An arginine sat amid the strands of this binding site, with a glutamate nearby, so any binder had to cope with opposite charges at close quarters. The target was a BON domain-containing protein from Motilibacter, possibly just one domain of it, and the binder was a nanobody. All structures and changes in binding were computed, not measured.

Target sequence: MSNWLTTARGNLVNLEQCVSIYVEQVPSDGAWGLRAEVVAGPANTVLGLGRFADEASARLALDAVRKRVAGLTSAHLDLRDEPSNW

Starting nanobody: QVQLVESGGGLVQAGGSLRLSCAASGAIGRIRYMTWFRQAPGKEREFVAAVKLSSGSTTYLPSVKGRFTISRDNAKNTVYLQMSSLKPEDTAVYYCGGSYTDNPDDEDLIDYWGQGTQVTVSS

Predicted complex (target, then binder):
Amino acid sequence: MSNWLTTARGNLVNLEQCVSIYVEQVPSDGAWGLRAEVVAGPANTVLGLGRFADEASARLALDAVRKRVAGLTSAHLDLRDEPSNW
Amino acid sequence: QVQLVESGGGLVQAGGSLRLSCAASGAIGRIRYMTWFRQAPGKEREFVAAVKLSSGSTTYLPSVKGRFTISRDNAKNTVYLQMSSLKPEDTAVYYCGGSYTDNPDDEDLIDYWGQGTQVTVSS
Repeated sequence: MSNWLTTARGNLVNLEQCVSIYVEQVPSDGAWGLRAEVVAGPANTVLGLGRFADEASARLALDAVRKRVAGLTSAHLDLRDEPSNW
Repeated sequence: QVQLVESGGGLVQAGGSLRLSCAASGAIGRIRYMTWFRQAPGKEREFVAAVKLSSGSTTYLPSVKGRFTISRDNAKNTVYLQMSSLKPEDTAVYYCGGSYTDNPDDEDLIDYWGQGTQVTVSS
């Protein structure tokens, strides 16, 4: 089974195609984004995976991705299941 | 820091045309998409159009496709929204946005916003 993540908007992202996954503060309002660079042909694509109210929440989400990629969890990772972070 | 300044809004009769401009300044090198959103009174902000700055590739809200055209002028760091065949339903505040991501239609992933410009289409 491929390592897929459901983003906050309900899209699916294949974690095996990610070059990097990181958190970054959104300049316009100070929220924090979980973002991924994904292999897409000759140039990579940058996707937003989720948006969080603070850095700690974003880093918890990144840690959940790390555990899923590392095989430490087996449940499908669905970022829509964290609505209190919006 | 990035600043986005919209201009070109106004009052126009149904069937008319209007061109919006969004001038970008500052550290714009990380912006991947410039996008237009709009918000009518009492409604949520909605995506209208976007252009990828590296390729010129465009995406449109289906209800405006064929009537609105987004374009860019790289020399002026400016993006335009040419609106034609305007309808009263197009009345809204139009916001320019800049995104570091390739999700140009998701308002939650817009990294910079302009202050907006009012477009009013009378019947």

Numbering runs sequentially along each chain, not by an antibody scheme, and residues are the nanobody's unless labelled as the target's. Each mutant was made from the best design so far, called the parent.

## Mutant 1

Under p.Arg30Leu + p.Leu109Pro, the predicted interface became neither clearly stronger nor weaker, and the parent stayed. Arg30 in CDR1 had formed a salt bridge with target Glu24, and Leu109 in CDR3 had rested on target Gly48. Neither replacement held a steady contact, suggesting that those interactions were dispensable or offset by shifts elsewhere in CDR3.

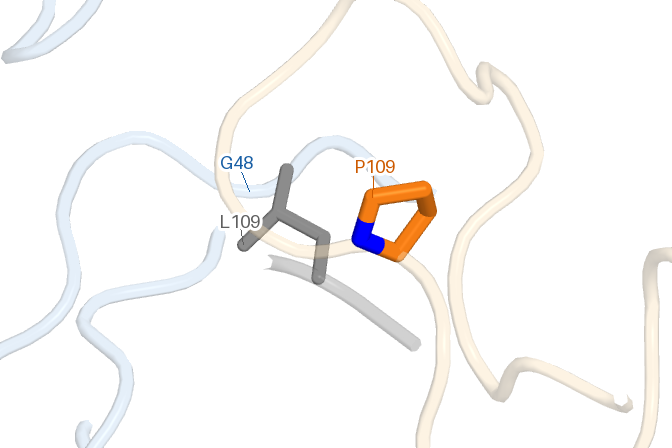
The p.Leu109Pro mutation, with the old side chain in gray, the new in orange and target Gly48 in blue. Dashes in these pictures mark polar contacts in a single prediction; the discussion ignores those that don't recur across predictions.

## Mutant 2

The likely effect of p.Arg32Tyr + p.Asp108Trp was weaker predicted binding. Arg32 in CDR1 had hydrogen-bonded to the backbone of target Asn44, while Asp108 lay against target Arg51 and Trp86. The mutant could not be placed reliably, so the fault could lie with either aromatic ring.

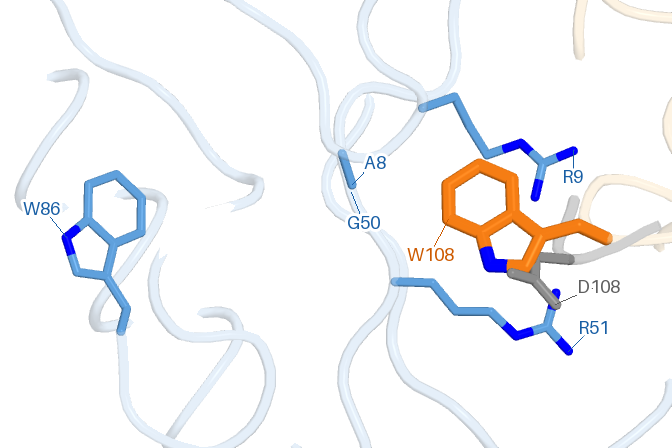
The p.Asp108Trp mutation with target Arg9, Arg51 and Trp86.

## Mutant 3

In modelled binding, p.Asp102Asn + p.Ile110Val was impaired. Asp102 had packed against target Thr45 and paired backbones with target Val46, whereas Ile110 only grazed the target. That made the lost charge at 102 the likelier cause, though no dependable structure emerged to check.

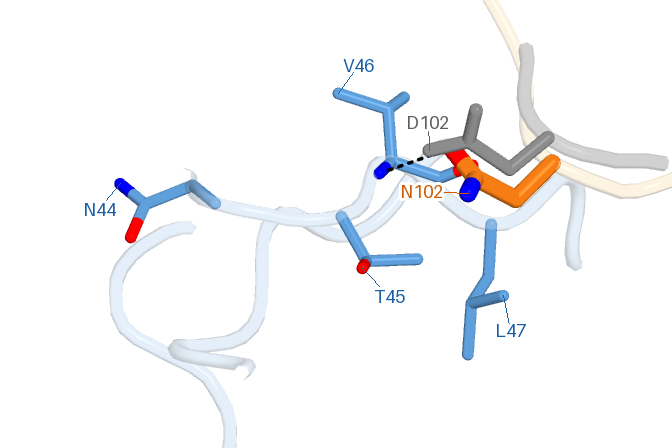
The p.Asp102Asn mutation with target Thr45 and Val46.

## Mutant 4

According to the prediction, p.Thr101Met + p.Asp111Gln bound far worse than the parent. Thr101 had nestled against target Arg35 and Val46, and Asp111 had formed a salt bridge with that same arginine. The new arrangement was uncertain, but glutamine lacks the charge for that bridge, and methionine may have been too long.

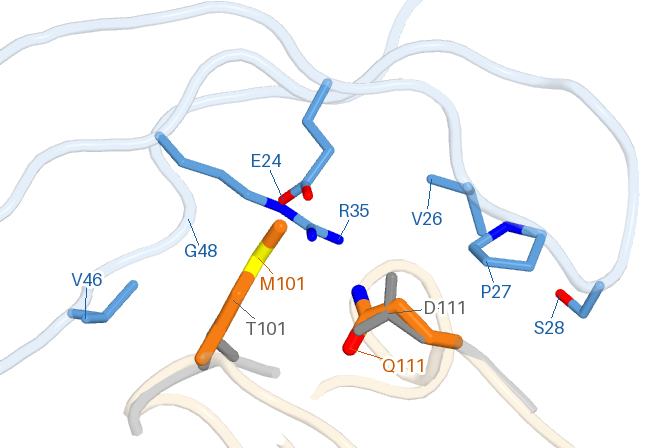
The p.Thr101Met + p.Asp111Gln mutant laid onto the parent's pose, with target Arg35 and Val46.

## Mutant 5

The computed effect of p.Asp102Leu + p.Asp105Gly on binding was strongly negative. Leucine could not supply Asp102's side-chain hydrogen bond to the backbone of target Val46. Asp105 had merely brushed target Arg9, though glycine might have loosened the loop. With no trustworthy pose, both explanations remained guesses.

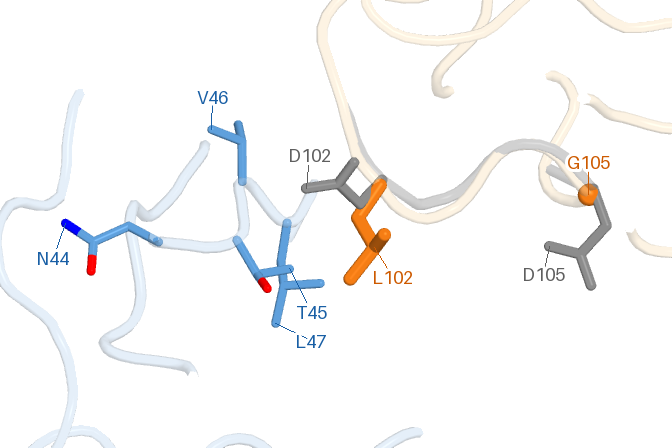
The p.Asp102Leu + p.Asp105Gly mutant laid onto the parent's pose, with target Thr45 and Val46.

## Mutant 6

Under p.Tyr100Phe + p.Asp111Glu, the predicted interface became much weaker. Tyr100 had leaned on target Glu24, while Asp111 held target Ser28 through its backbone and target Arg35 through its charge. Both swaps were conservative, yet the model found no convincing fit. Perhaps glutamate was too long to satisfy both partners.

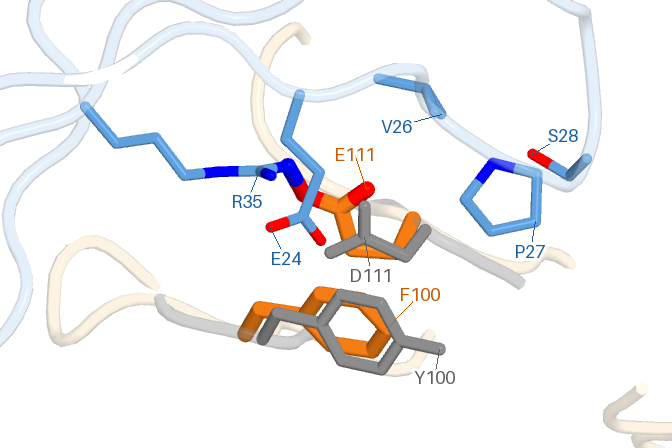
The p.Tyr100Phe + p.Asp111Glu mutations with target Glu24, Ser28 and Arg35.

## Mutant 7

The expected effect of p.Arg30Lys + p.Thr101Val was weaker binding. Lysine kept the charge that had paired with target Glu24, and valine kept the shape that had fitted target Arg35 and Val46. The complex was poorly defined, but since mutant 1 tolerated losing Arg30, threonine's missing hydroxyl was the stronger suspect.

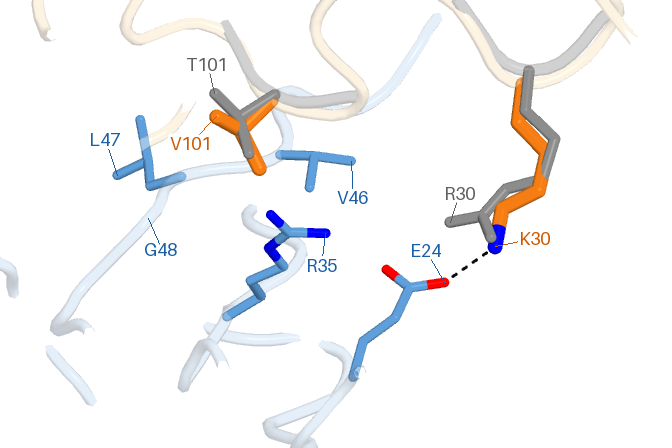
The p.Arg30Lys + p.Thr101Val mutations with target Glu24, Arg35 and Val46.

## Mutant 8

In predicted binding, p.Tyr100Gly + p.Thr101Pro was severely impaired. Glycine removed the ring that had met target Glu24, and proline constrained the backbone just before its pairing with target Val46. Together they may have reshaped CDR3, although its new position was unclear.

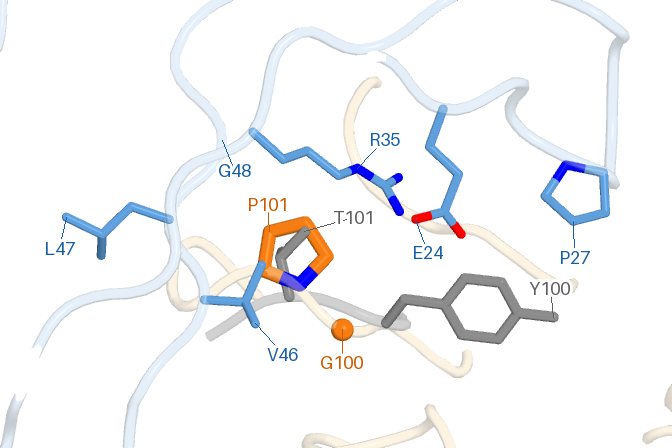
The p.Tyr100Gly + p.Thr101Pro mutations with target Glu24, Arg35 and Val46.

## Mutant 9

According to the model, p.Tyr100Lys + p.Asn103Asp bound better than the parent, and it became the new parent. Where tyrosine had simply touched target Glu24, Lys100 formed a salt bridge, despite the like charge of target Arg35 nearby. Asp103 lost asparagine's hydrogen bond to the backbone of target Gly48. The new bridge plausibly helped, but neither mutation was tested alone.

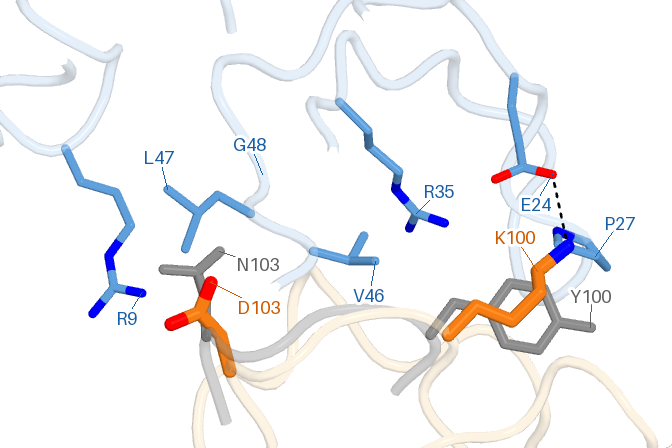
The p.Tyr100Lys + p.Asn103Asp mutations with target Glu24, Arg35 and Gly48.

## Mutant 10

The predicted effect of p.Arg32Trp + p.Asp111Glu on binding was sharply negative. Arg32 had engaged target Asn44 and Val46, and Asp111 target Ser28 and Arg35; what their replacements touched could not be established. As in mutant 6, the result hinted that position 111 needed aspartate's length as well as its charge.

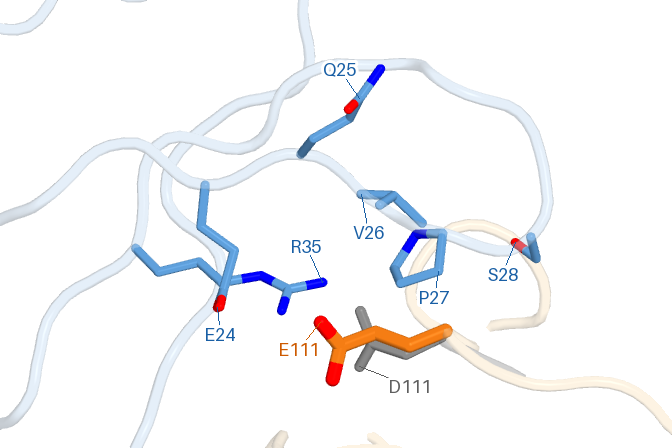
The p.Asp111Glu mutation laid onto the parent's pose, with target Ser28 and Arg35.

## Mutant 11

Under p.Lys100Arg + p.Pro104Tyr, the modelled interface became stronger, and both mutations were carried forward. Arg100 kept the bridge to target Glu24, packed against target Glu24 and Pro27, and hydrogen-bonded to the backbone of target Gln25. Arginine's broad, flat tip can serve more partners than lysine's. Tyr104 made no lasting contact, but removing proline may have helped the loop adjust, as Asp105 gained a salt bridge with target Arg9.

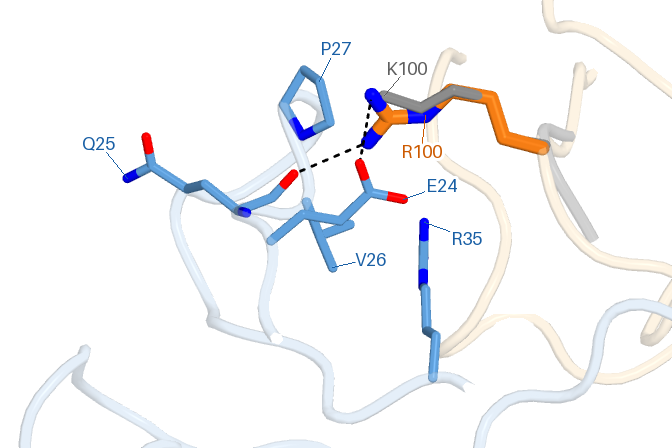
The p.Lys100Arg mutation with target Glu24, Gln25 and Pro27.

## Mutant 12

The expected result of p.Arg100Lys + p.Asp105Ser was weaker binding. Lysine still paired with target Glu24 but let go of target Gln25 and Pro27. Ser105 lost the bridge to target Arg9, although Asp108 picked one up. This fitted a preference for arginine at 100 without isolating it.

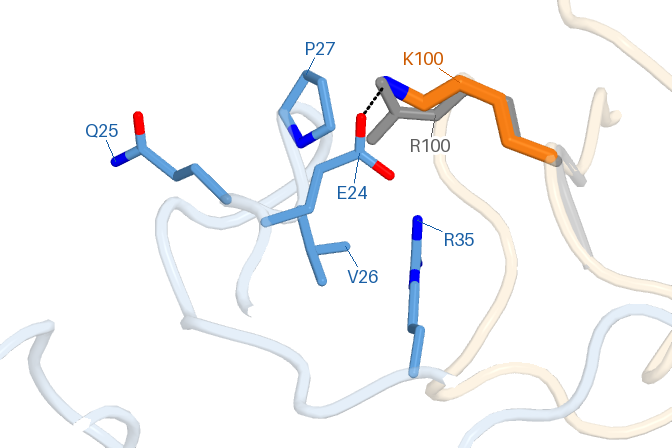
The p.Arg100Lys mutation with target Glu24, Gln25 and Pro27.

## Mutant 13

In computed binding, p.Arg32Glu + p.Thr101Gly was badly impaired. Glu32 still lay on target Val46 but lost the hydrogen bond to target Asn44. Lacking a side chain, Gly101 gave up target Arg35 and Leu47 and only skimmed target Val46. Neighbouring Asp102 also lost contacts, suggesting a looser hold along that strand.

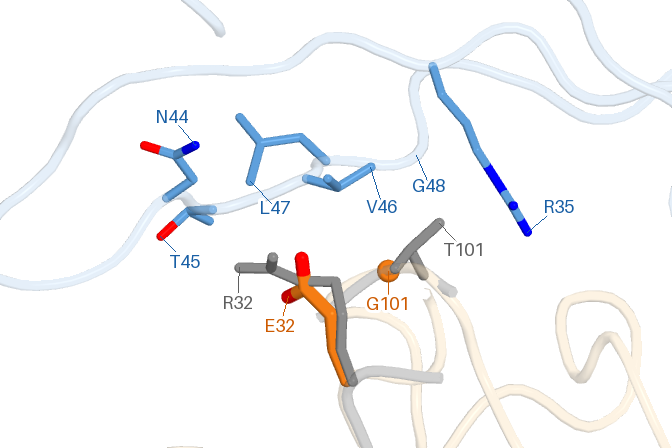
The p.Arg32Glu + p.Thr101Gly mutations with target Arg35, Asn44 and Val46.

## Mutant 14

The prediction had p.Arg30Tyr + p.Thr101Leu binding far worse than the parent. Tyr30 lost the bridge to target Glu24, a loss tolerated in mutant 1, while Leu101 met the same target residues as threonine. The contacts did not explain so large a drop, though threonine's size and polarity may have mattered.

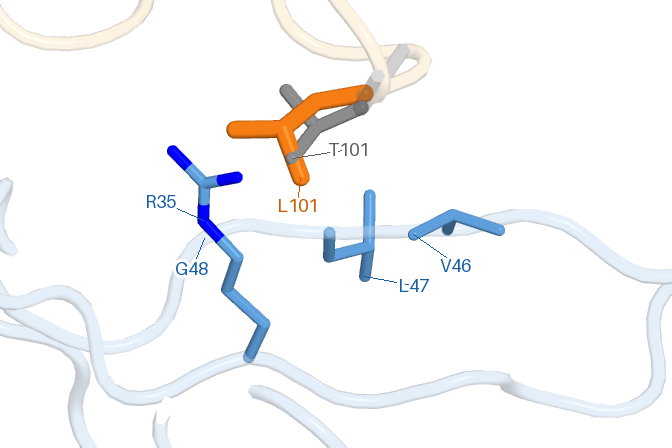
The p.Thr101Leu mutation with target Arg35, Val46 and Leu47.

## Mutant 15

The modelled effect of p.Arg100Asn + p.Asp102Trp on binding was heavily negative. Short, neutral asparagine could not reproduce arginine's salt bridge with target Glu24, and tryptophan may have crowded the backbone pairing with target Val46. No credible pose was available to confirm either idea.

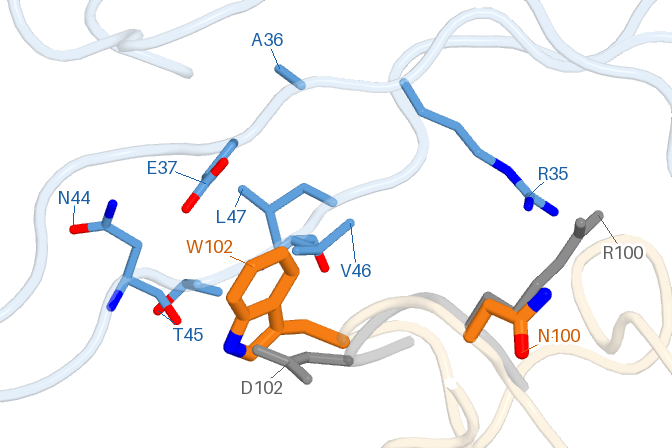
The p.Arg100Asn + p.Asp102Trp mutant laid onto the parent's pose, with target Arg35, Thr45 and Val46.

## Mutant 16

Under p.Gly29Ser + p.Leu109Trp, the predicted interface became stronger, and this mutant became the parent. Leucine had rested only on target Gly48, but Trp109 spread across target Val26, Gly33, Arg35, Gly48, Gly50 and Arg51. Glycines leave a strand's surface open, which suits a flat ring. Position 29 had no steady contact before or after, so tryptophan was the likelier contributor, though untested alone.

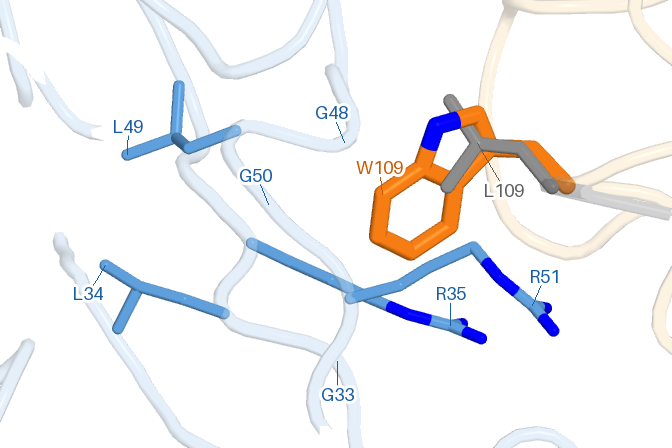
The p.Leu109Trp mutation with target Gly33, Arg35, Gly48 and Gly50.

## Mutant 17

The expected effect of p.Trp109Asn + p.Asp111Thr was much weaker binding. Asparagine was probably too small to cover the target's glycine patch, and threonine had no charge to offer target Arg35. The mutant's placement was unreliable, and the two losses could not be separated.

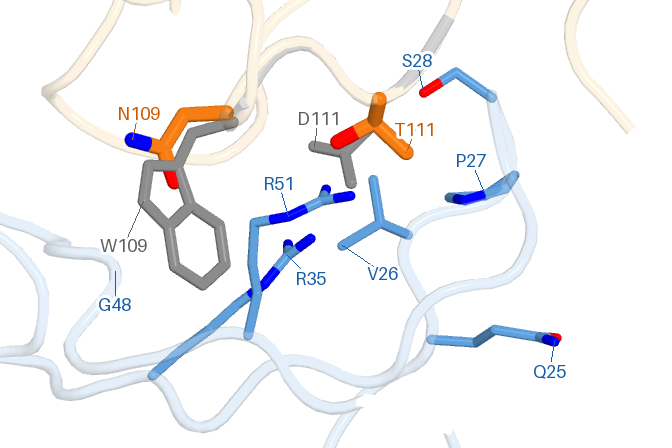
The p.Trp109Asn + p.Asp111Thr mutant laid onto the parent's pose, with target Ser28, Arg35 and Gly48.

## The design and its lessons

Mutant 16 was the best overall, predicted to bind far better than the start, with a confidently modelled interface. It carried p.Gly29Ser + p.Tyr100Arg + p.Asn103Asp + p.Pro104Tyr + p.Leu109Trp.

Final nanobody: QVQLVESGGGLVQAGGSLRLSCAASGAISRIRYMTWFRQAPGKEREFVAAVKLSSGSTTYLPSVKGRFTISRDNAKNTVYLQMSSLKPEDTAVYYCGGSRTDDYDDEDWIDYWGQGTQVTVSS

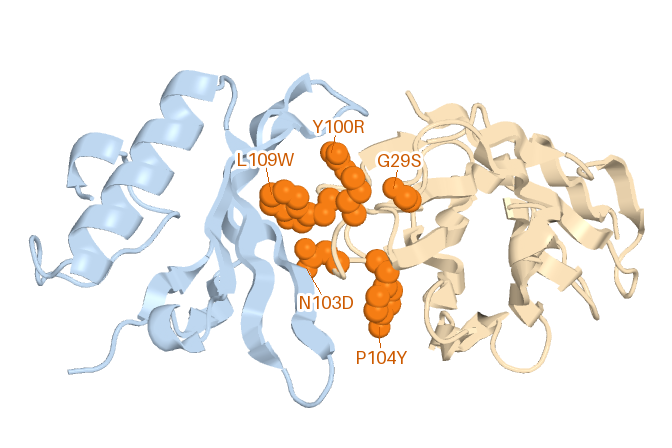
The whole final complex, with the target in pale blue, the nanobody in pale orange and side chains that differ from the start as orange spheres.

The predictions favored an interface carried by CDR3 around target Arg35: arginine at 100 to reach target Glu24 and Gln25, small, polar threonine at 101, a broad aromatic at 109 over the target's glycines, and aspartate at 111 to pair with the central arginine. They also favored keeping Asp102 and CDR1's Arg32 along the strand bearing target Val46, and acidic residues near target Arg9 and Arg51.

Because mutations came in pairs, the warnings were inferences too. Still, every mutant that altered Arg32, Thr101, Asp102 or Asp111 was predicted to bind worse. At the last three, the predictions argued against even look-alikes: valine for threonine, asparagine for aspartate, or glutamate for aspartate.